# Mutations in a nanobody modelled against ribosomal protein uS10

The site on small ribosomal subunit protein uS10 from Helicobacter hepaticus posed a mixed chemical problem. Its helices and strands presented largely nonpolar side chains, bordered by acidic residues and exposed backbone, so a binder had to cover a greasy surface while satisfying the polar groups around it. All structures and binding outcomes described here were computed, and none was tested experimentally.

Target sequence: MERIRLRLKAYDHRVLDRSVASIVEAVKRTGSEIRGPVPLPTKKKRYTVLRSPHINKDSREQFEIRVHHRIIDIMSATPDTVDSLMKLDLAPEVDVEVMSMSK

Starting nanobody: QVQLVESGGGVVQPGRSLRLSCAASGSISSISVMGWYRQAPGKQRELVASISISDGSTNYADSVKGRFTISRDNSKNTMYLQMNSLKPEDTAVYYCYAIAFNPGSSSRWRLGTYWGQGTQVTVSS

Modelled complex:
């Protein structure tokens, strides 16, 4: 079965989930079947910076940036499905990666 | 980047058959789904049938199940719609479509929809 996989990423999980809900609703209105959304493990990036221009190990700080992920599969997409997706006003901070998946 | 050309439409009596063809050219390796829509005068377009390029799985509107068969000849890049037991309510312009993954698209979705010009099918006594 041919499917189109959407991988959505954002730093703000609330914006991400709102965007996912919009996508699901739009696709369902066109009659296409959806699998997911499936949350993927949150990617965490840790950074160590010096608080001072002097090299002083006691002044080091760590910061964590979380990247949230969701996967949605659209089964048997139609032109109406693509039209509905293109009309969505998704928040620009949500990154959408589109893949064509066989099987 | 994908061009679609339909053929095979015409005027037929109820109960008869027609076979529509849709030839694809251009960037055809990026096509993931092909199919047919139809639009009767004054009505919204509706999905008739679709076929997945990767595994050949098919989908049909309830109104045409058992009467219409979609198929594809990979060697000729041509999709077919065999329409049997035609009824007056099947009268419409039939459009071939393709959905392609297009990484160069200006859309953030990187998908494209391509349409043929349409072929008229008229089922009338």
């Amino acid at each position: 079965m041919e499917r189109i996989r959407l991988r959505l990423k954002a730093y703000d999980h609330r914006v991400l989930d709102r965007s996912v809900a919009s996508i699901v609703e739009a696709v369902k209105r066109t009659g296409s079947e959806i699998r997911g959304p499936v949350p993927l493990p949150t990617k965490k990036k840790r950074y160590t910076v010096l608080r001072s221009p002097h090299i002083n190990k006691d002044s080091r700080e760590q910061f964590e940036i979380r990247v949230h992920h969701r996967i949605i599969d659209i089964m048997s997409a139609t032109p109406d499905t693509v039209d509905s997706l293109m009309k969505l006003d998704l928040a620009p901070e949500v990154d959408v990666e589109v893949m064509s998946m066989s099987k | 980047q994908v061009q679609l050309v339909e053929s095979g439409g015409g005027v037929v009596q109820p109960g008869r058959s027609l076979r529509l063809s849709c030839a694809a050219s251009g960037s055809i390796s990026s096509i993931s789904v092909m199919g047919w829509y139809r639009q009767a005068p004054g009505k919204q377009r509706e999905l008739v049938a679709s076929i997945s390029i990767s595994d050949g799985s098919t989908n049909y509107a309830d109104s045409v199940k058992g009467r219409f068969t979609i198929s594809r000849d990979n060697s000729k890049n041509t999709m077919y719609l065999q329409m049997n037991s035609l009824k007056p309510e099947d009268t419409a312009v039939y459009y071939c479509y393709a959905i392609a993954f297009n990484p160069g698209s200006s859309s953030r979705w990187r998908l494209g929809t391509y349409w043929g010009q349409g072929t008229q099918v008229t089922v009338s006594s």

Numbering is sequential along each chain and follows no antibody scheme. Mutations always refer to the binder, and each design was compared with its parent, the best design up to that point.

## F101L

Binder F101, in CDR3, rested on target strand residue V98. Under F101L, predicted affinity did not move. Leucine reached V98, M99 and S100, while other contacts disappeared, including the salt bridge from binder R45 to target D80. The aromatic ring appeared dispensable, but the mutation was not kept.

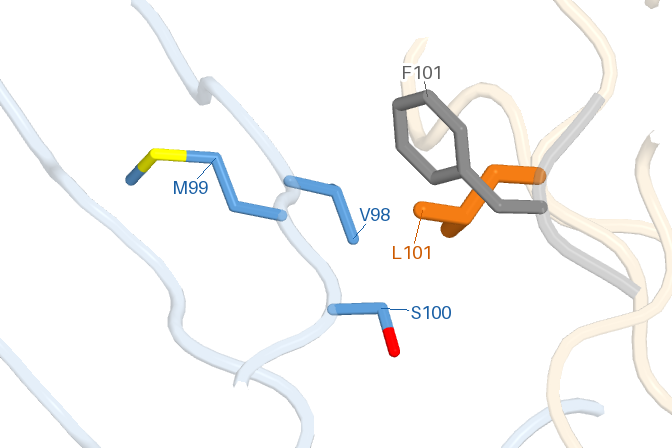
F101L beside target V98, M99 and S100, with the old side chain gray, the new one orange and target residues blue. The close-ups each come from a single predicted structure, whose polar contacts are dashed; the discussion ignores those that don't recur across predictions.

## D55A, I99Y and R108W

Binder D55 (CDR2) hydrogen-bonded to the backbone of target M1. In CDR3, I99 lay against target A77, T78, P79 and V82, and R108 bonded to the L90 and V94 backbone. The mutant was expected to bind less avidly than the parent. No reliable pose emerged, leaving lost hydrogen bonds and added bulk as untested explanations.

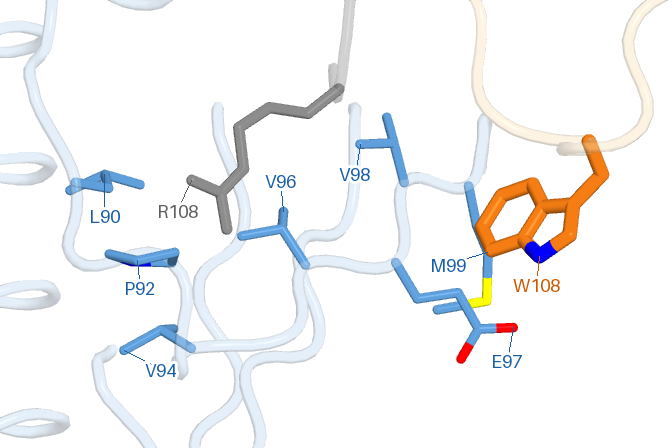
R108W, overlaid on the parent's pose, near target L90, P92, V94 and V96.

## S32R, I99R and S105A

Binder S32 (CDR1) touched target E2, I99 covered the patch around P79, and S105 (CDR3) had no stable partner. The prediction was for sharply reduced binding. The complex could not be placed with confidence. Burying a charge at position 99 may have been costly, although that mutation was not isolated.

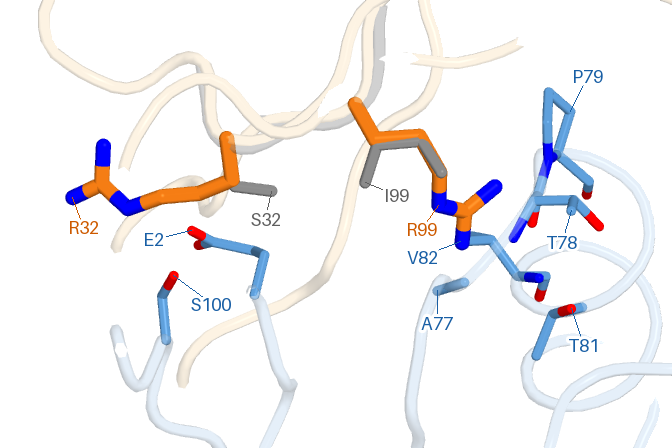
I99R and S32R, overlaid on the parent's pose, near target E2, P79, V82 and S100.

## I99F, W109F and T113F

Binder I99 and T113 (CDR3) both contacted target P79. W109, also in CDR3, nestled among target L6, I23, L85, M86, L90 and V96 and hydrogen-bonded to the L85 backbone. With three phenylalanines, modelled affinity fell steeply. No dependable pose resulted, though rings at 99 and 113 might have crowded P79.

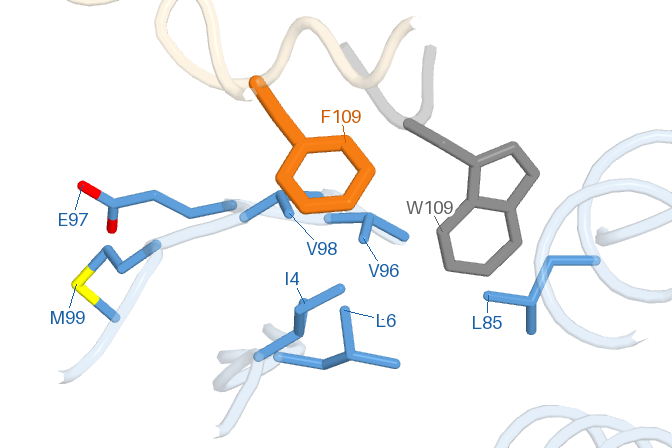
W109F, overlaid on the parent's pose, near target L6, L85, V96 and V98.

## W109V

This mutation shrank binder W109, which filled the hydrophobic pocket around target L85. The mutant was predicted to bind about as well as the parent, which was retained. Valine touched only L85 and lacked the hydrogen bond. The contacts did not explain this tolerance, a reminder that extensive burial need not make a residue essential.

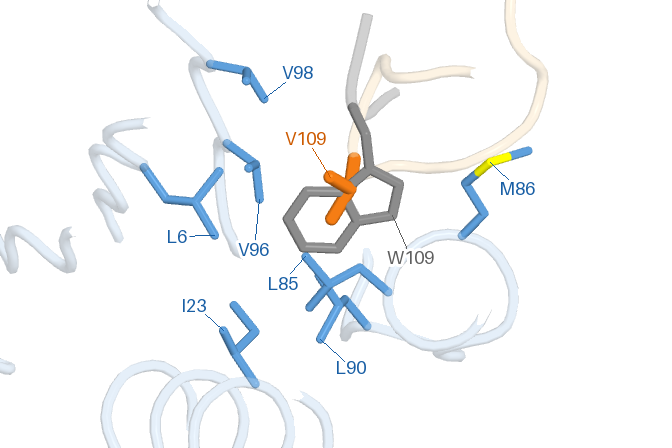
W109V with target L6, I23, L85, M86, L90 and V96.

## V33N, I99V and L111W

Binder V33 (CDR1) grazed target E2 and A77, I99 lay over P79 and V82, and L111 (CDR3) sat among I4, V82 and V98. Computed binding was down, and the pose was uncertain. Tryptophan may have been too large for the space between helix and strands, but the other mutations could also have contributed.

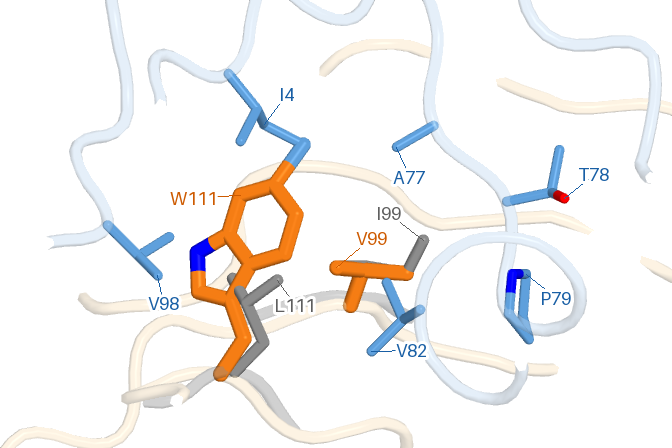
L111W and I99V with target I4, P79, V82 and V98.

## S54D, I99N and W109M

Binder S54 (CDR2) hydrogen-bonded to target E2, while I99 and W109 covered nonpolar surfaces around P79 and L85. Predicted affinity dropped markedly, with no trustworthy pose. Because position 109 had tolerated valine, likelier causes were repulsion between aspartate and E2 or a polar amide at position 99.

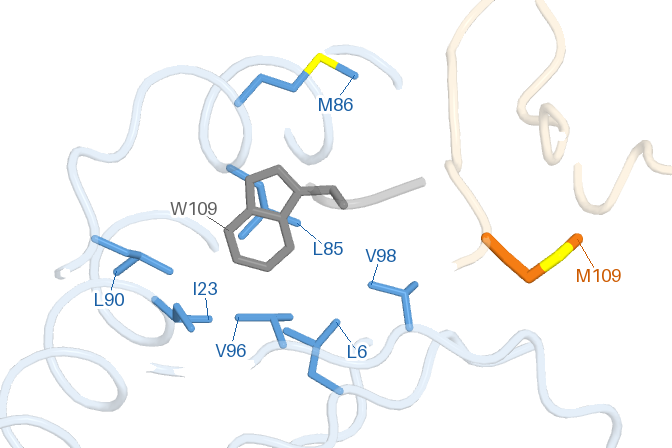
W109M, overlaid on the parent's pose, near target L6, I23, L85 and V96.

## S107H

Binder S107, in CDR3, only brushed target helix residue M86. The S107H mutant was expected to bind much as the parent did and was not adopted. Histidine made fuller contact with M86, but this peripheral packing apparently added little.

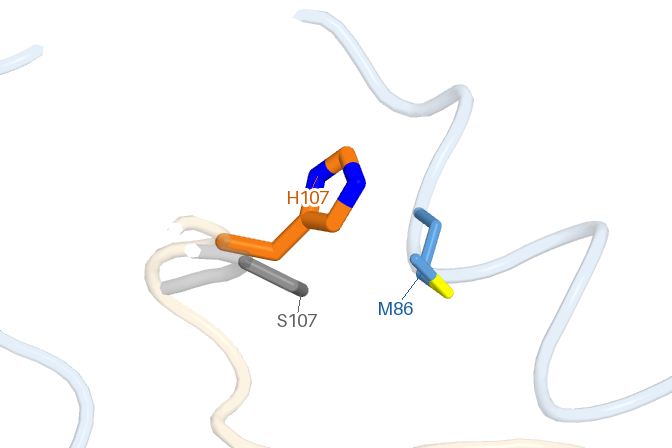
S107H beside target M86.

## S32R

Binder S32 lay against target E2, near the N terminus. For S32R alone, predicted binding was up, and this design became the parent. Arginine packed against E2 and S100 and hydrogen-bonded to S100, while binder S57 gained a bond to the M1 backbone. A long, cationic donor probably suited this acidic edge. The result also suggested that I99R or S105A had driven the earlier loss with S32R.

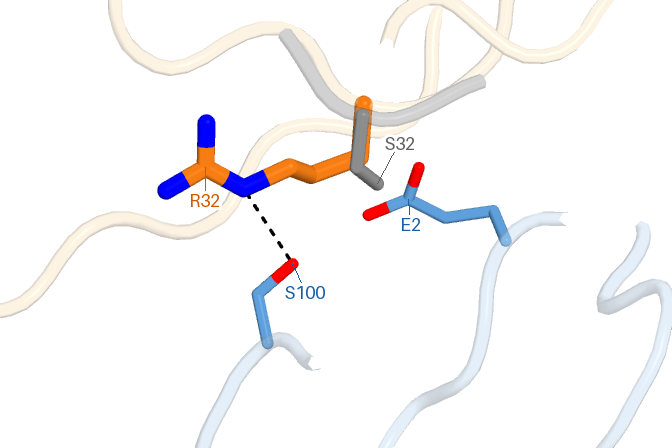
S32R with target E2 and S100.

## V33S, I99M and F101W

Binder V33 now packed against target E2, I99 spanned A77 to V82, and F101 lay along V98, M99 and S100. Under these mutations, modelled affinity moved downward. Serine scarcely reached E2, methionine lost V82 and tryptophan lost S100. Backbone bonds to target M1 and L90 from binder D55 and R108 also disappeared, suggesting a generally looser fit.

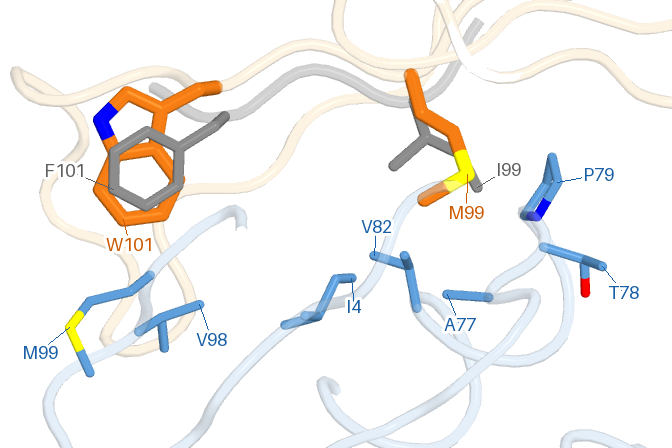
I99M and F101W with target P79, V82, V98 and M99.

## R32Y, V33L and S52V

Binder R32 bridged target E2 and S100, V33 touched E2, and S52 (CDR2) hydrogen-bonded to both the side chain and backbone of E2. The mutant was predicted to bind less avidly than the parent. Tyrosine contacted target I4, V98 and M101 and bonded to the M99 backbone, leucine grazed A77, and valine met R3. Binder S54, D55 and S57 lost their bonds to E2 and M1, a loss that the new packing apparently could not repay.

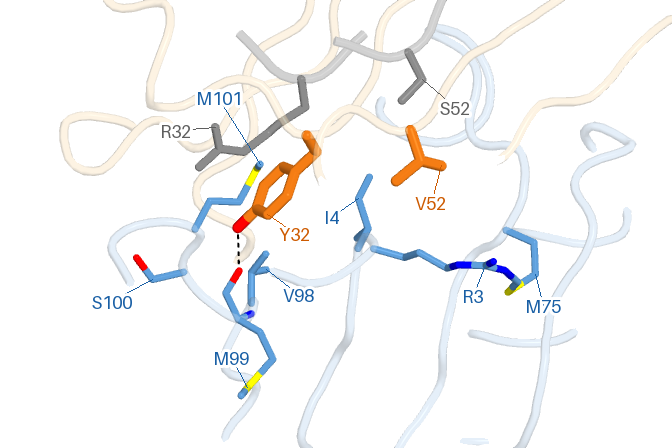
R32Y and S52V with target R3, I4, V98, M99 and M101.

## S52H, D55N and Y97F

Binder S52 and D55 held target M1 and E2, and Y97, at the base of CDR3, rested on P79. The computed result was weaker binding. Phenylalanine still met P79, but histidine and asparagine made only glancing contacts, and binder S57 lost its bond to M1. The damage therefore seemed to lie in CDR2, where histidine may have been too bulky.

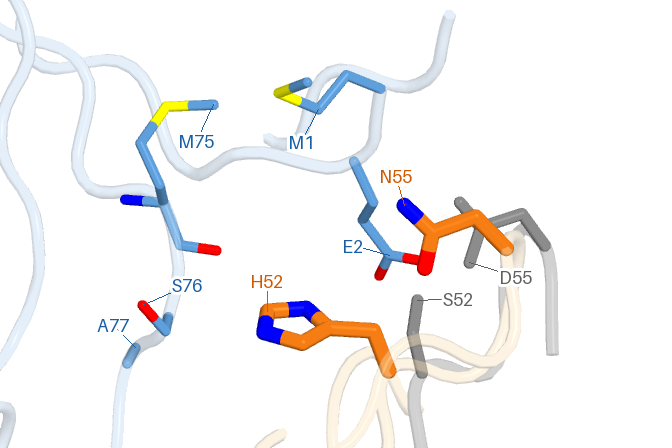
S52H and D55N with target M1, E2 and M75.

## R108V

Binder R108 donated hydrogen bonds to the backbone of target loop residues L90, A91 and V94. Under R108V, predicted affinity stayed level, and the parent stood. Valine merely skimmed V96 and V98, while binder R32 gained a salt bridge to E2. The lost bonds may have been worth little, since water could replace them, or the new bridge may have compensated.

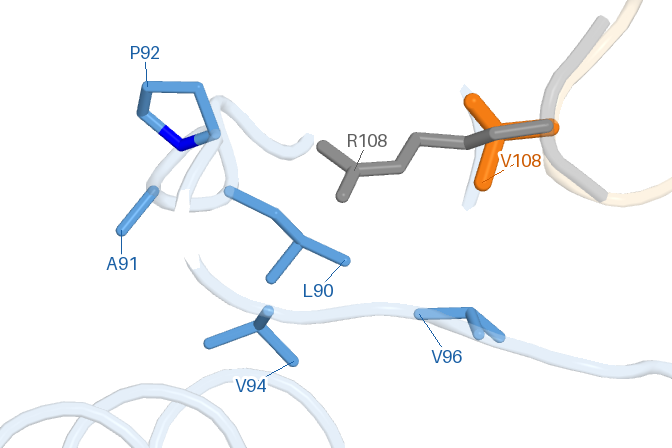
R108V with target L90, A91, V94 and V96.

## F101I

Binder F101 lay along target V98, M99 and S100. The F101I mutant was expected to match the parent in binding and was not kept. Isoleucine preserved those contacts and added I4. As with leucine, an aliphatic side chain seemed sufficient for this strand surface.

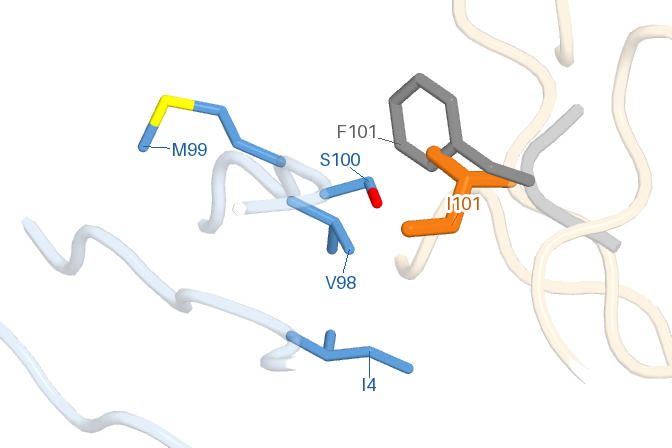
F101I with target I4, V98, M99 and S100.

## S52N, I99L and S107Y

Binder S52 gripped target M1 and E2, I99 covered the patch around P79, and S107 brushed M86. Modelled binding was down. Leucine preserved the contacts of isoleucine, and tyrosine grazed V96. Asparagine bonded to E2 but not to its backbone, and binder S54, D55 and Y37 lost bonds to target E2, M1 and D80. This polar disruption probably outweighed gains elsewhere, including a bond from binder T113 to target D83.

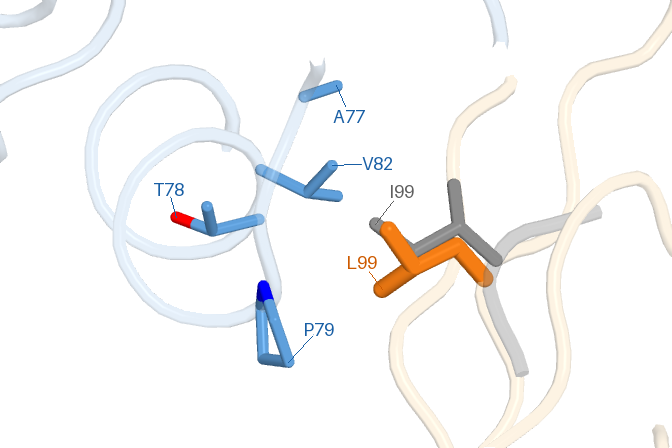
I99L with target A77, T78, P79 and V82.

## F101L, R110T and L111I

In CDR3, binder F101 lay along target V98 to S100, R110 had no consistent partner, and L111 sat among I4, V82 and V98. Predicted affinity moved upward, and all three mutations were carried forward. L101 touched M99 and S100, T110 grazed V98, and I111 kept the partners of leucine. The contacts offered no clear explanation. The β-branched threonine and isoleucine might have stiffened the loop, but neither was tested alone, and F101L had been neutral in an earlier parent.

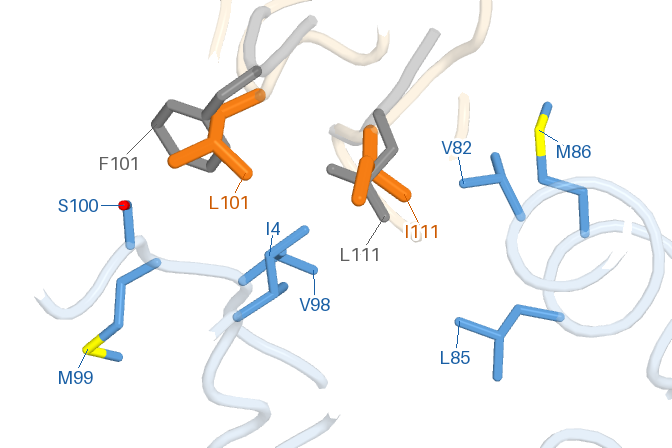
L111I and F101L with target I4, V82, V98, M99 and S100.

## R32H

In the new parent, binder R32 formed a salt bridge with target E2 and a hydrogen bond with S100. The R32H mutant was expected to bind less avidly. Histidine hydrogen-bonded to both and touched R3 and I4, but the salt bridge vanished, as did contacts from binder S52 and S57 to M1. The charge and reach of arginine thus appeared to matter beyond hydrogen bonding.

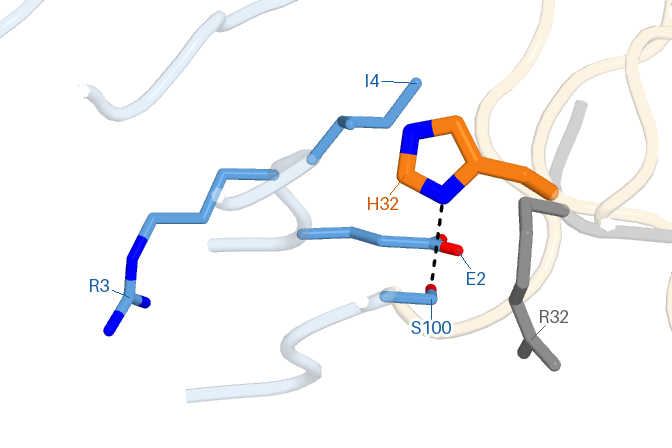
R32H with target E2, R3, I4 and S100.

## Y97R, L101M and I111F

Binder Y97 rested on target P79, L101 on M99 and S100, and I111 on I4, V82 and V98. Computed binding was far weaker, and no convincing pose was found. Position 101 had accepted other nonpolar residues, so a charge against P79 or a rigid ring at 111 seemed the likelier cause.

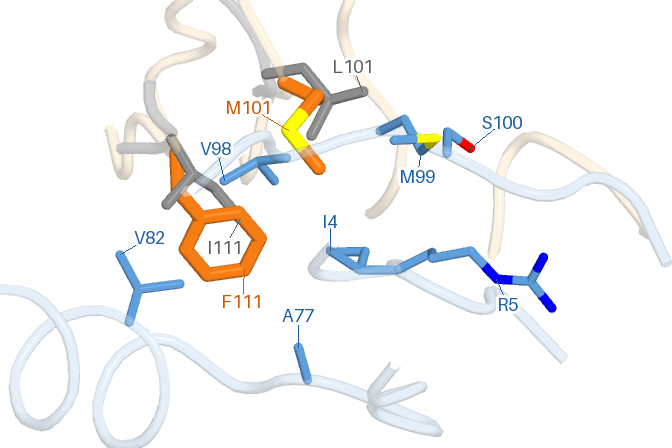
I111F and L101M, overlaid on the parent's pose, near target I4, V82, V98 and M99.

## R32Y, S54G and Y97K

Binder R32 and S54 both bonded to target E2, and Y97 lay against P79. Predicted affinity fell sharply, and the pose remained unresolved. The mutations removed a charge and a hydroxyl from beside E2 and replaced the ring on P79 with lysine, and any of these could have contributed.

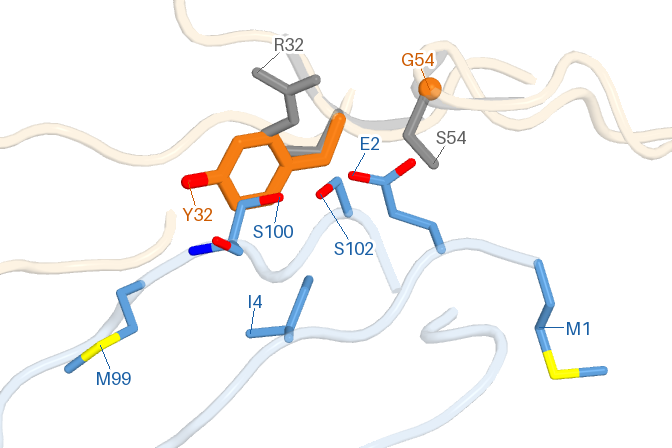
R32Y and S54G, overlaid on the parent's pose, near target M1, E2 and S100.

## What the predictions favored

The best design carried S32R, F101L, R110T and L111I. It was predicted to bind far better than the starting nanobody, with moderate confidence in the modelled interface.

Final sequence: QVQLVESGGGVVQPGRSLRLSCAASGSISSIRVMGWYRQAPGKQRELVASISISDGSTNYADSVKGRFTISRDNSKNTMYLQMNSLKPEDTAVYYCYAIALNPGSSSRWTIGTYWGQGTQVTVSS

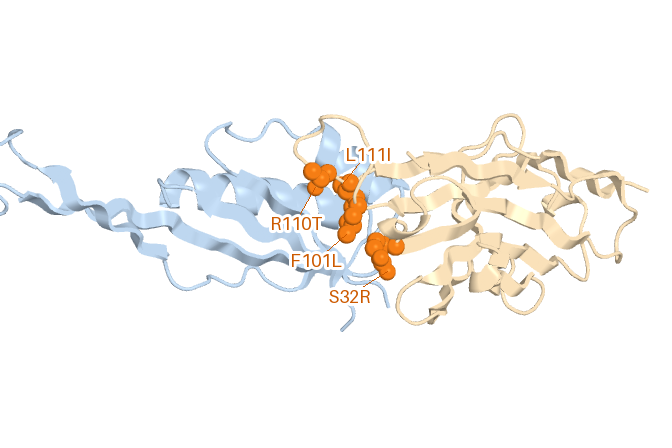
The final complex, with the target pale blue, the binder pale orange and side chains that differ from the start shown as orange spheres.

At the target's N terminus, the predictions favored arginine at binder position 32, reaching E2 and S100, the only gain traced to a single mutation. They also favored retaining the polar CDR2 residues S52, S54, D55 and S57 against M1 and E2. On the nonpolar face, they favored isoleucine at 99 and an aromatic ring at 97 around target P79, and a compact aliphatic residue at 111 among I4, V82 and V98. Framework Y37, R45 and W115 completed the contacts with P79 and D80. Position 101 accepted phenylalanine, leucine or isoleucine, and single mutations at 107, 108 and 109 changed predicted binding little.

The predictions argued against removing the positive charge beside target E2, enlarging binder S52, placing charges against P79 and putting aromatic bulk at 111. Every design that altered binder I99 also fared worse. Apart from the charge at 32, these cautions rested on combined mutations and could not be assigned firmly to one residue.